The target is a DUF2283 domain-containing protein from Flavobacteriales.

Target sequence: MHQKINNIRLKISEDNSAVGYIYLENTEDKQERKVSKMIALSDVVNDYRGVPVYLDFNKDGHLMGIEIVG

Starting nanobody, numbered sequentially along the chain: QVQLQESGGGLVQAGGSLRLSCAASGRTSRIRTMGWFRQAPGKEREFVATVRTISDFTVYADFVKGRFTLSRDNAKNMVYLQMNSLKPEDTAVYYCGAATEPLGGDSWDKIQYWGQGTQVTVSS

Here is the predicted structure of the unmutated complex.
């Protein structure tokens, strides 16, 4: 069963506009969201030369959000 | 440079509560992970709880089982650990740790800054 979301929200670091977090949300779910696993994009893409990107997953394998560190 | 200062440790009876505090100072704007670790005599330092400072997501070690709550003051460079239902096996030196990278899973060896630690002793 694929994850369902109804909202994408962006938070930009106050100190560096190249650093931010993208939340993949379901606004009808009021429970606290918890990250159980993090994967760096560089670990999945051979010879990755882009900005650091981190993917956060919950225990059900749903993508909770993405951190970009420019 | 980042400096971390813990406080709030002490002696408490089993079942009791303590609240630990960690103040960060220096170049704190680059901190991406901050949290708590502990080390009992003769054991390795182990992860307790961390928060990601951009997302505010928290991660707890399995042994916590809801007994501890990590919180952060968004306007200040403070992290707190509320410890409830304390057990003798929670006795340890508790360290605040921080890193300039997002950390999770098995990457706690990348913590770059440590406080001096605060002793928590839980008596039966």
């Amino acid at each position: 069963m694929h994850q369902k979301i109804n909202n994408i929200r962006l938070k930009i670091s106050e100190d560096n506009s190249a650093v931010g977090y993208i939340y993949l949300e379901n606004t009808e779910d009021k429970q606290e969201r918890k990250v159980s696993k993090m994967i760096a994009l560089s670990d999945v893409v051979n010879d990755y030369r882009g900005v650091p990107v981190y993917l956060d997953f919950n225990k059900d394998g749903h993508l909770m959000g993405i951190e970009i560190v420019g | 440079q980042v400096q971390l200062q813990e406080s709030g440790g002490g002696l408490v009876q089993a079942g009791g509560s303590l609240r630990l505090s960690c103040a960060a100072s220096g170049r704190t704007s680059r901190i991406r992970t901050m949290g708590w670790f502990r080390q009992a005599p003769g054991k390795e330092r182990e992860f307790v709880a961390t928060v990601r400072t951009i997302s505010d997501f928290t991660v707890y070690a399995d042994f916590v089982k809801g007994r501890f709550t990590l919180s952060r003051d968004n306007a200040k460079n403070m992290v707190y650990l509320q410890m409830n239902s304390l057990k003798p096996e929670d006795t340890a030196v508790y360290y605040c740790g921080a890193a300039t990278e997002p950390l999770g899973g098995d990457s706690w060896d990348k913590i770059q800054y440590w406080g001096q630690g605060t002793q928590v002793t839980v008596s039966s």

All structures and outcomes here are computed predictions, with no experiment to confirm them.

## Step 1

The binder takes two swaps: serine 55 to glycine (CDR2) and proline 102 to leucine (CDR3). Ser55 lies against target Tyr21, its backbone hydrogen-bonded to Tyr23, while Pro102 rests on target Tyr54, Glu67 and Val69. The modelled interaction gets much weaker. No reliable placement emerges, possibly because both swaps loosen contact loops. The starting design remains the template, the best design so far.

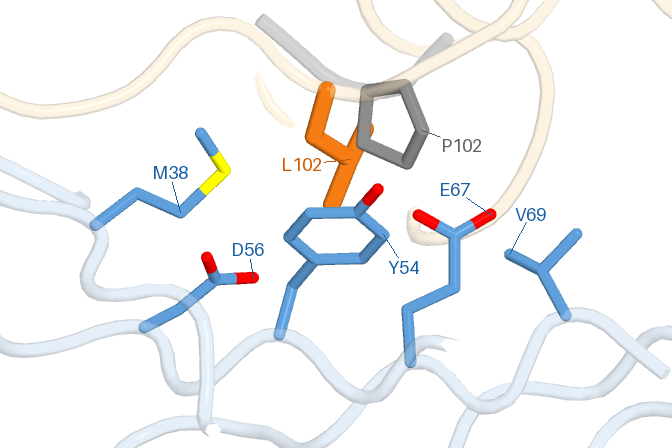
Proline 102 to leucine near target Tyr54, Glu67 and Val69, with the old side chain gray, the new one orange and target residues blue. Only one of the repeated predictions is pictured each time, with dashes for its possible hydrogen bonds; only those that persist from model to model count as bonds in the text.

## Step 2

Binder arginine 52 to valine joins serine 55 to asparagine and proline 102 to leucine. Arg52, in CDR2, forms salt bridges with target Asp56 and Glu67. The calculation strongly disfavors the set. The binding position becomes uncertain, and valine's inability to pair with those acids may contribute.

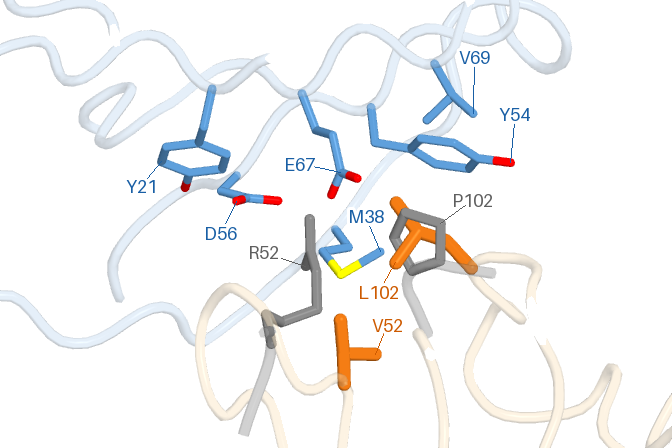
Arginine 52 to valine and proline 102 to leucine near target Tyr54, Asp56 and Glu67.

## Step 3

The swaps are serine 29 to lysine (CDR1), serine 55 to proline and phenylalanine 57 to asparagine (CDR2). Ser29 touches target Asp15, and Phe57 sits among target Tyr21, Tyr23, Arg33, Val35 and Met64. This variant comes out far behind in the prediction. The binder shifts, Lys29 finds no lasting partner, and Pro55 lacks the Tyr23 bond. Asn57 only grazes Val35, probably being too small and polar for this patch.

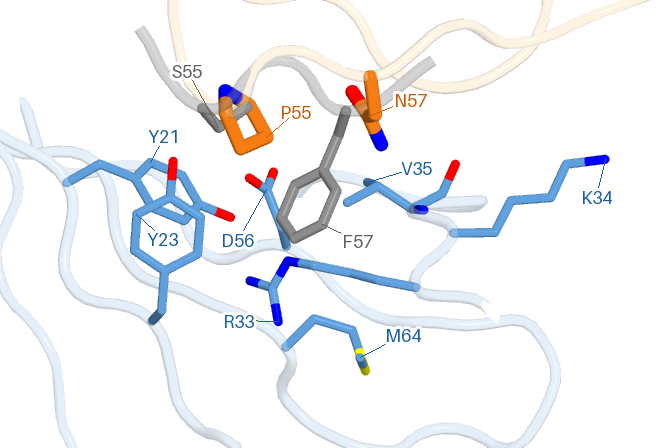
Phenylalanine 57 to asparagine and serine 55 to proline near target Tyr21, Tyr23 and Val35.

## Step 4

Phenylalanine 57 to tryptophan, at that same patch, accompanies glycine 104 to tyrosine in CDR3, where glycine only brushes target Met38. The pair is predicted to stabilize the complex and enters the template. Trp57 keeps most of the packing and hydrogen-bonds to target Tyr21. Tyr104 covers target Val35, Ser36 and Lys37 and bonds to the Ser36 backbone. Either larger ring could explain the gain.

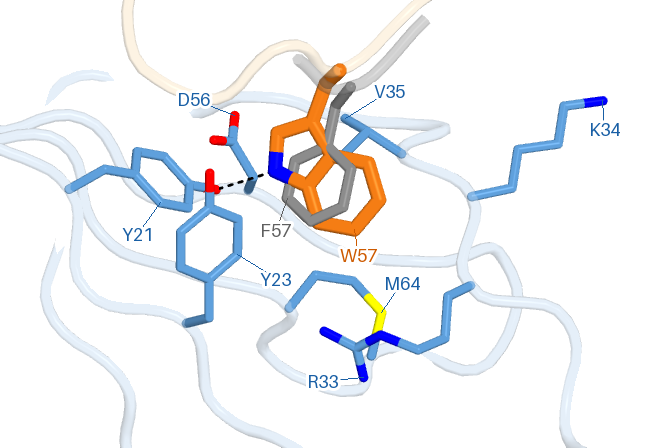
Phenylalanine 57 to tryptophan near target Tyr21, Arg33, Val35 and Met64.

## Step 5

Isoleucine 54 to leucine (CDR2) comes with threonine 100 to lysine and glutamine 112 to aspartate (CDR3). Only Ile54 steadily contacts the target, packing against Val19, Gly20 and Glu67 and bonding through its backbone to Lys11. The result is superior by the score, and all three swaps join the template. Leu54 adds packing with target Lys11, Ser13 and Tyr21, and Trp57 reaches Tyr23. Leucine's branching may fit better, though indirect effects of Lys100 and Asp112, still out of contact, cannot be excluded.

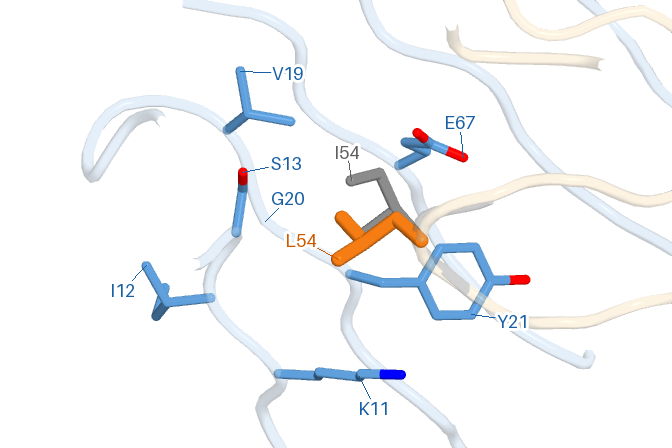
Isoleucine 54 to leucine near target Lys11, Ser13, Val19 and Tyr21.

## Step 6

CDR3 receives proline 102 to asparagine, leucine 103 to tyrosine and tyrosine 104 to phenylalanine. Leu103 skims target Met38, between the contacts of Pro102 and Tyr104. The modelled interaction weakens sharply. Asn102 bonds to target Glu67 but leaves Val69, Tyr103 finds no steady partner, and Phe104 still packs but lacks the hydroxyl for Ser36. The new bond apparently cannot offset these losses.

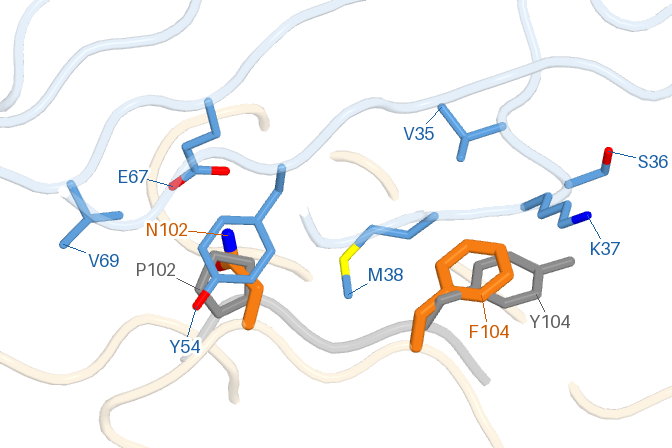
Proline 102 to asparagine and tyrosine 104 to phenylalanine near target Ser36, Tyr54 and Glu67.

## Step 7

Proline 102 to serine and tyrosine 104 to serine replace rings resting on target Tyr54, Glu67 and Val69 and on Val35 to Met38, respectively. The variant is far inferior by the score. Ser102 bonds to Glu67 and Ser104 scarcely reaches Met38, so lost packing is a likely cause.

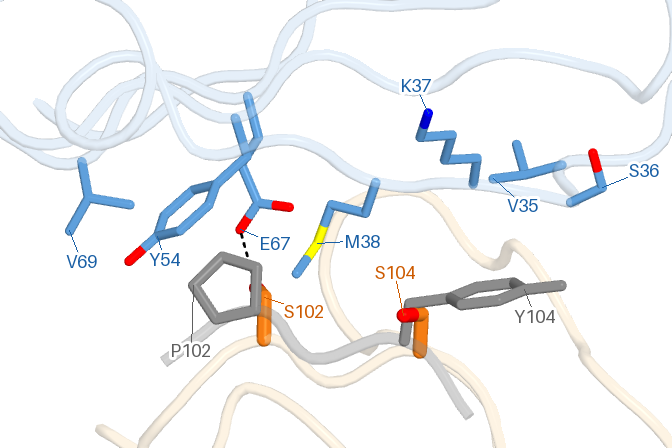
Proline 102 and tyrosine 104 to serine near target Met38, Tyr54 and Glu67.

## Step 8

This step combines tryptophan 57 to valine, valine 59 to methionine and proline 102 to valine. Trp57 spans the patch around target Tyr21, while Val59, in CDR2, grazes target Val35. A large destabilization of the complex is predicted. Val57 retains only Tyr21 and Val35, Met59 adds little, and Val102 trades target Val69 for Met38. Binder Asp56 also loses its salt bridge to target Lys11. Valine seems too short for position 57.

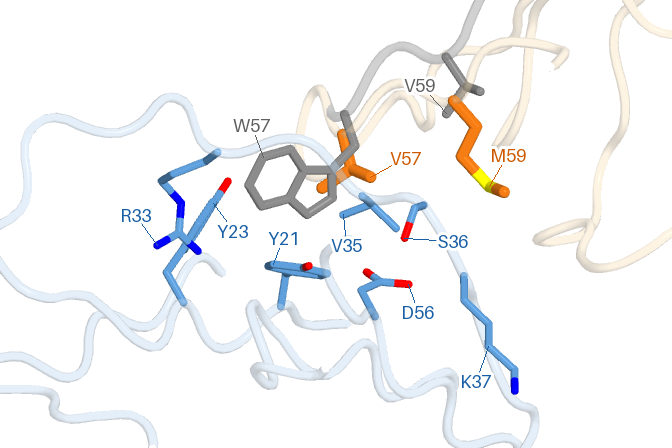
Tryptophan 57 to valine and valine 59 to methionine near target Tyr21, Val35 and Ser36.

## Step 9

Glutamate 101 to lysine reverses a CDR3 charge at the edge of target Tyr54, and tyrosine 104 to glycine removes the ring from target Val35 to Met38. The prediction puts this pair behind. Lys101 stays peripheral and Gly104 only brushes Met38, so lost packing or the changed charge may be responsible.

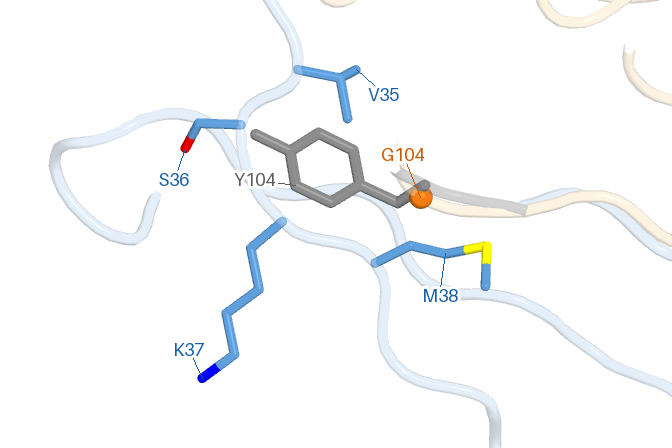
Tyrosine 104 to glycine near target Val35, Ser36, Lys37 and Met38.

## Step 10

Serine 55 to leucine and tyrosine 104 to lysine alter residues bonded to target Tyr23 and Ser36, respectively. The modelled interaction gets weaker. Leu55 still meets target Tyr21, and Lys104 lies along Ser36 and Lys37. Both hydrogen bonds and binder Asp56's salt bridge disappear, plausibly explaining the decline.

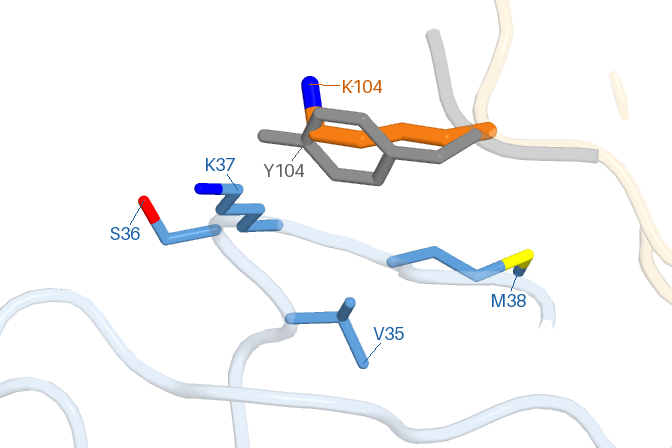
Tyrosine 104 to lysine near target Val35, Ser36 and Lys37.

## Step 11

Binder arginine 32 to proline, at a CDR1 contact with target Val19, comes with proline 102 to aspartate and tyrosine 104 to asparagine. The set is heavily disfavored by the calculation. With no dependable binding geometry, the cause is unclear, although aspartate near target Glu67 risks repulsion.

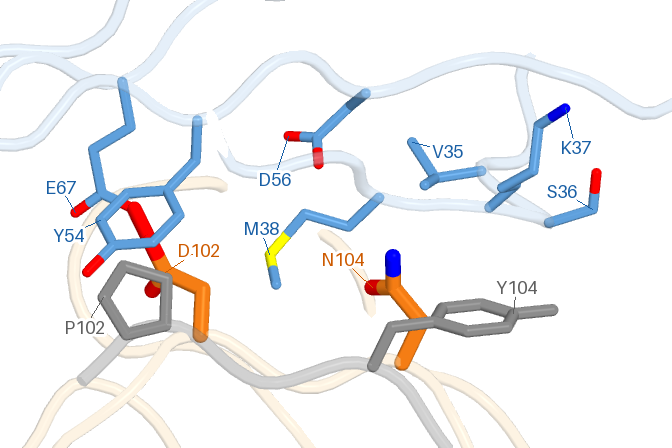
Proline 102 to aspartate and tyrosine 104 to asparagine near target Met38, Tyr54 and Glu67.

## Step 12

Serine 55 to glutamine and tyrosine 104 to glutamine revisit the partners of target Tyr23 and Ser36. This design falls well behind in the prediction. Gln104 bonds to the target Met38 backbone instead, Gln55 lacks the Tyr23 bond, and Trp57 stops packing on target Tyr21. The longer residue at 55 may unsettle its loop.

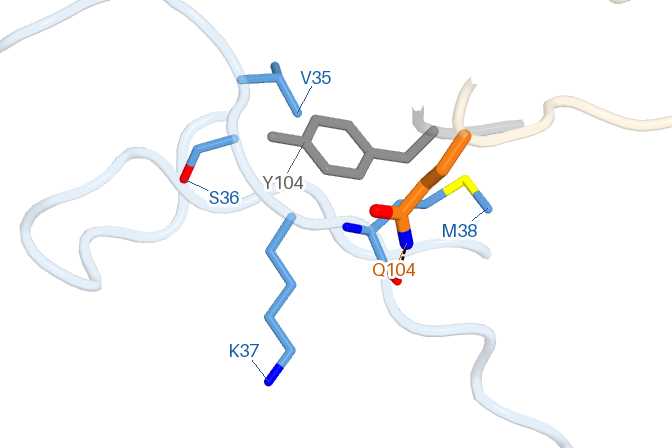
Tyrosine 104 to glutamine near target Ser36 and Met38.

## Step 13

The swaps are serine 55 to glycine, glutamate 101 to glutamine and proline 102 to threonine, the last two beside target Tyr54. They are predicted to destabilize the complex greatly. As in step 1, the binder has no clear placement, perhaps again from added loop flexibility.

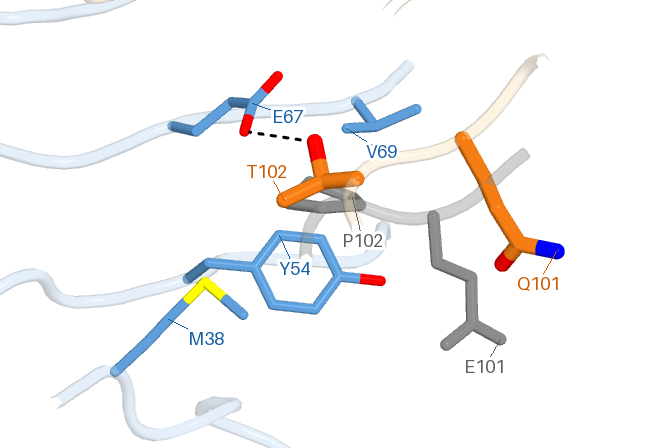
Glutamate 101 to glutamine and proline 102 to threonine near target Tyr54, Glu67 and Val69.

## Step 14

Serine 55 to glutamate and tryptophan 57 to leucine change residues on target Tyr21, while proline 102 to phenylalanine changes one on target Tyr54. By the score, the result is greatly inferior. The predicted arrangement is too uncertain for contacts to explain why.

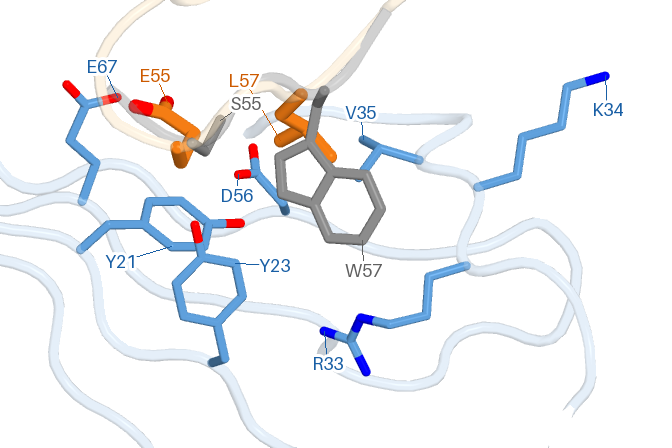
Serine 55 to glutamate and tryptophan 57 to leucine near target Tyr21, Tyr23 and Val35.

## Step 15

Tryptophan 57 to arginine and tyrosine 104 to glycine replace the rings on target Tyr21 and on Val35 to Met38. The modelled interaction gets stronger, and both swaps pass into the template. Arg57 keeps the Tyr21 bond and most packing, adding bonds to the target backbone at Glu32 and Met64. Binder Asp56 switches from target Lys11 to Arg33, and binder Thr58 pairs backbone to backbone with Arg33. This network, plausibly organized by arginine's long stem and hydrogen-donating tip, appears to outweigh the packing lost at 104.

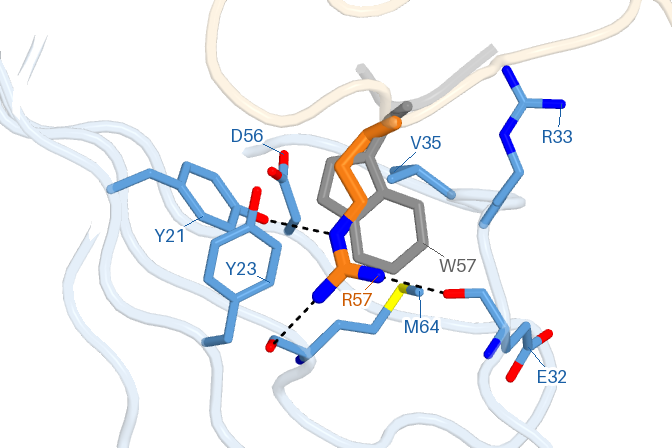
Tryptophan 57 to arginine near target Tyr21, Glu32, Arg33 and Met64.

## Step 16

Leucine 54 to methionine is paired with glycine 104 to glutamate. Leu54 lies against target Lys11, Ser13 and Val19 to Tyr21, while Gly104 skims target Met38. The calculation strongly disfavors the pair. Met54 keeps leucine's contacts, but Glu104 approaches target Asp56, and the binder shifts, breaking Ser55's bond to Tyr23 and binder Asp56's links to Arg33. Repulsion between the acids may contribute.

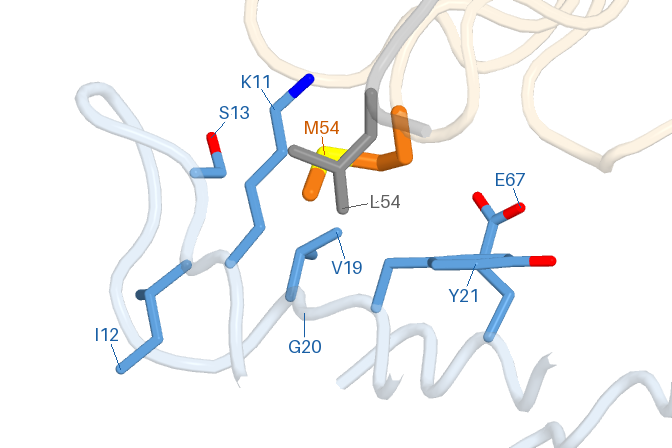
Leucine 54 to methionine near target Lys11, Val19, Tyr21 and Glu67.

## Step 17

Arginine 57 to glutamate changes the residue bonded to target Tyr21, Glu32 and Met64, while leucine 103 to proline changes a marginal Met38 contact. The predicted interaction becomes far weaker. Pro103 stays marginal. Glu57 forms a salt bridge with target Arg33, but arginine's bonds vanish, as do the Arg33 links of binder Asp56 and Thr58. Charge pairing seems a poor substitute for that network.

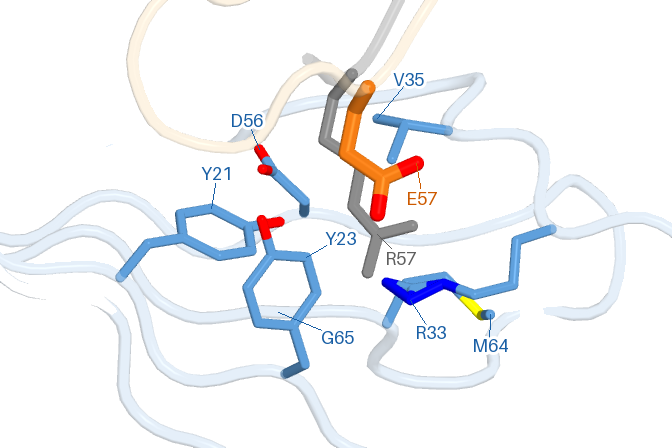
Arginine 57 to glutamate near target Tyr21, Arg33 and Val35.

## Step 18

Binder aspartate 56 to glycine removes a partner of target Arg33, alongside arginine 57 to tryptophan. The variant trails far behind in the prediction. Gly56 makes no lasting contact, and Trp57 bonds to target Tyr21 but not Glu32 or Met64. Thr58 loses its backbone pairing with target Arg33 and Val35, suggesting that these CDR2 residues work together.

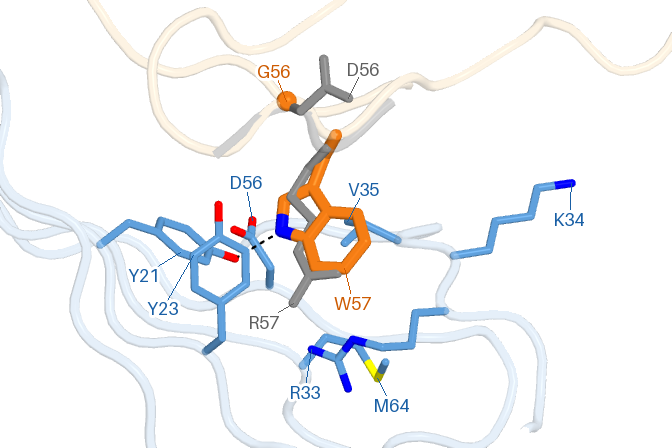
Aspartate 56 to glycine and arginine 57 to tryptophan near target Tyr21, Arg33 and Val35.

## Step 19

Serine 29 to lysine, leucine 54 to glutamate and leucine 103 to valine alter contacts with target Asp15, the Val19 patch and Met38, respectively. Together they are predicted to destabilize the complex severely. The binder moves, Lys29 and Val103 lack steady partners, and Glu54 meets only target Val69. A carboxylate probably fits poorly on leucine's largely nonpolar site near target Glu67.

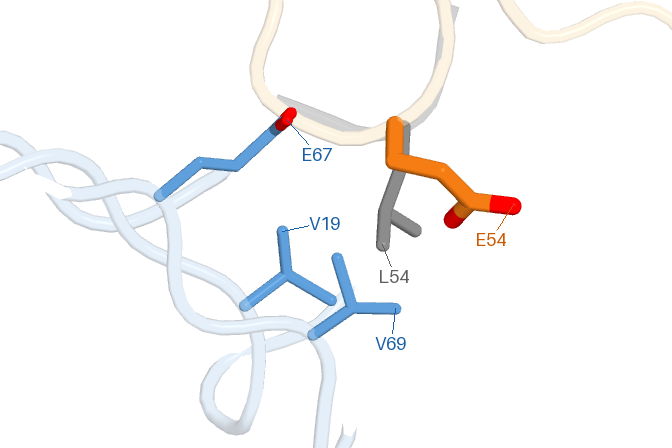
Leucine 54 to glutamate near target Val19, Glu67 and Val69, with the old binder overlaid on the new pose.

## Final design and target preferences

The step 15 template is best overall, with a confidently modelled interface and a predicted interaction far stronger than at the start. It carries Leu54, Arg57, Lys100 and Asp112, with position 104 back to glycine.

Final sequence: QVQLQESGGGLVQAGGSLRLSCAASGRTSRIRTMGWFRQAPGKEREFVATVRTLSDRTVYADFVKGRFTLSRDNAKNMVYLQMNSLKPEDTAVYYCGAAKEPLGGDSWDKIDYWGQGTQVTVSS

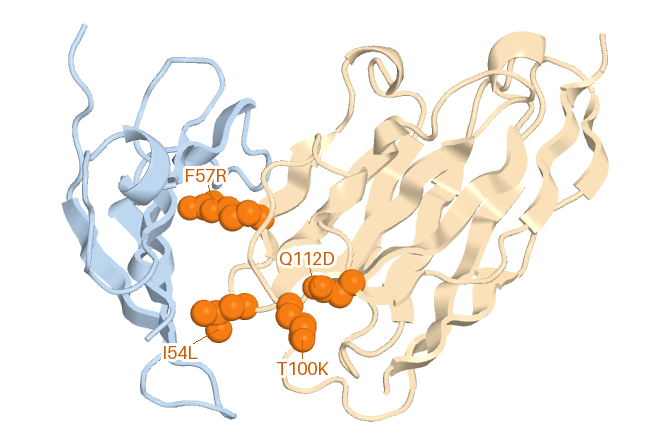
The final complex, with the target pale blue, the binder pale orange and side chains differing from the start as orange spheres.

The predictions favor an interface carried mainly by CDR2. Binder Arg52 supplies positive charge to target Asp56 and Glu67, nonpolar Leu54 covers target Val19 to Tyr21, and small Ser55 bonds to Tyr23. Binder Asp56 and the Thr58 backbone hold target Arg33. Position 57 suits a large side chain that both packs and donates hydrogen bonds, with arginine in the best design. In CDR3, compact, rigid Pro102 is preferred against target Tyr54, Glu67 and Val69, while a ring at 104 is optional alongside Arg57.

The calculations argue against replacing Ser55 or Pro102, shortening residue 57, or placing acids at 54, 57, 102 or 104. Because every step combines swaps, these preferences remain inferences about individual positions.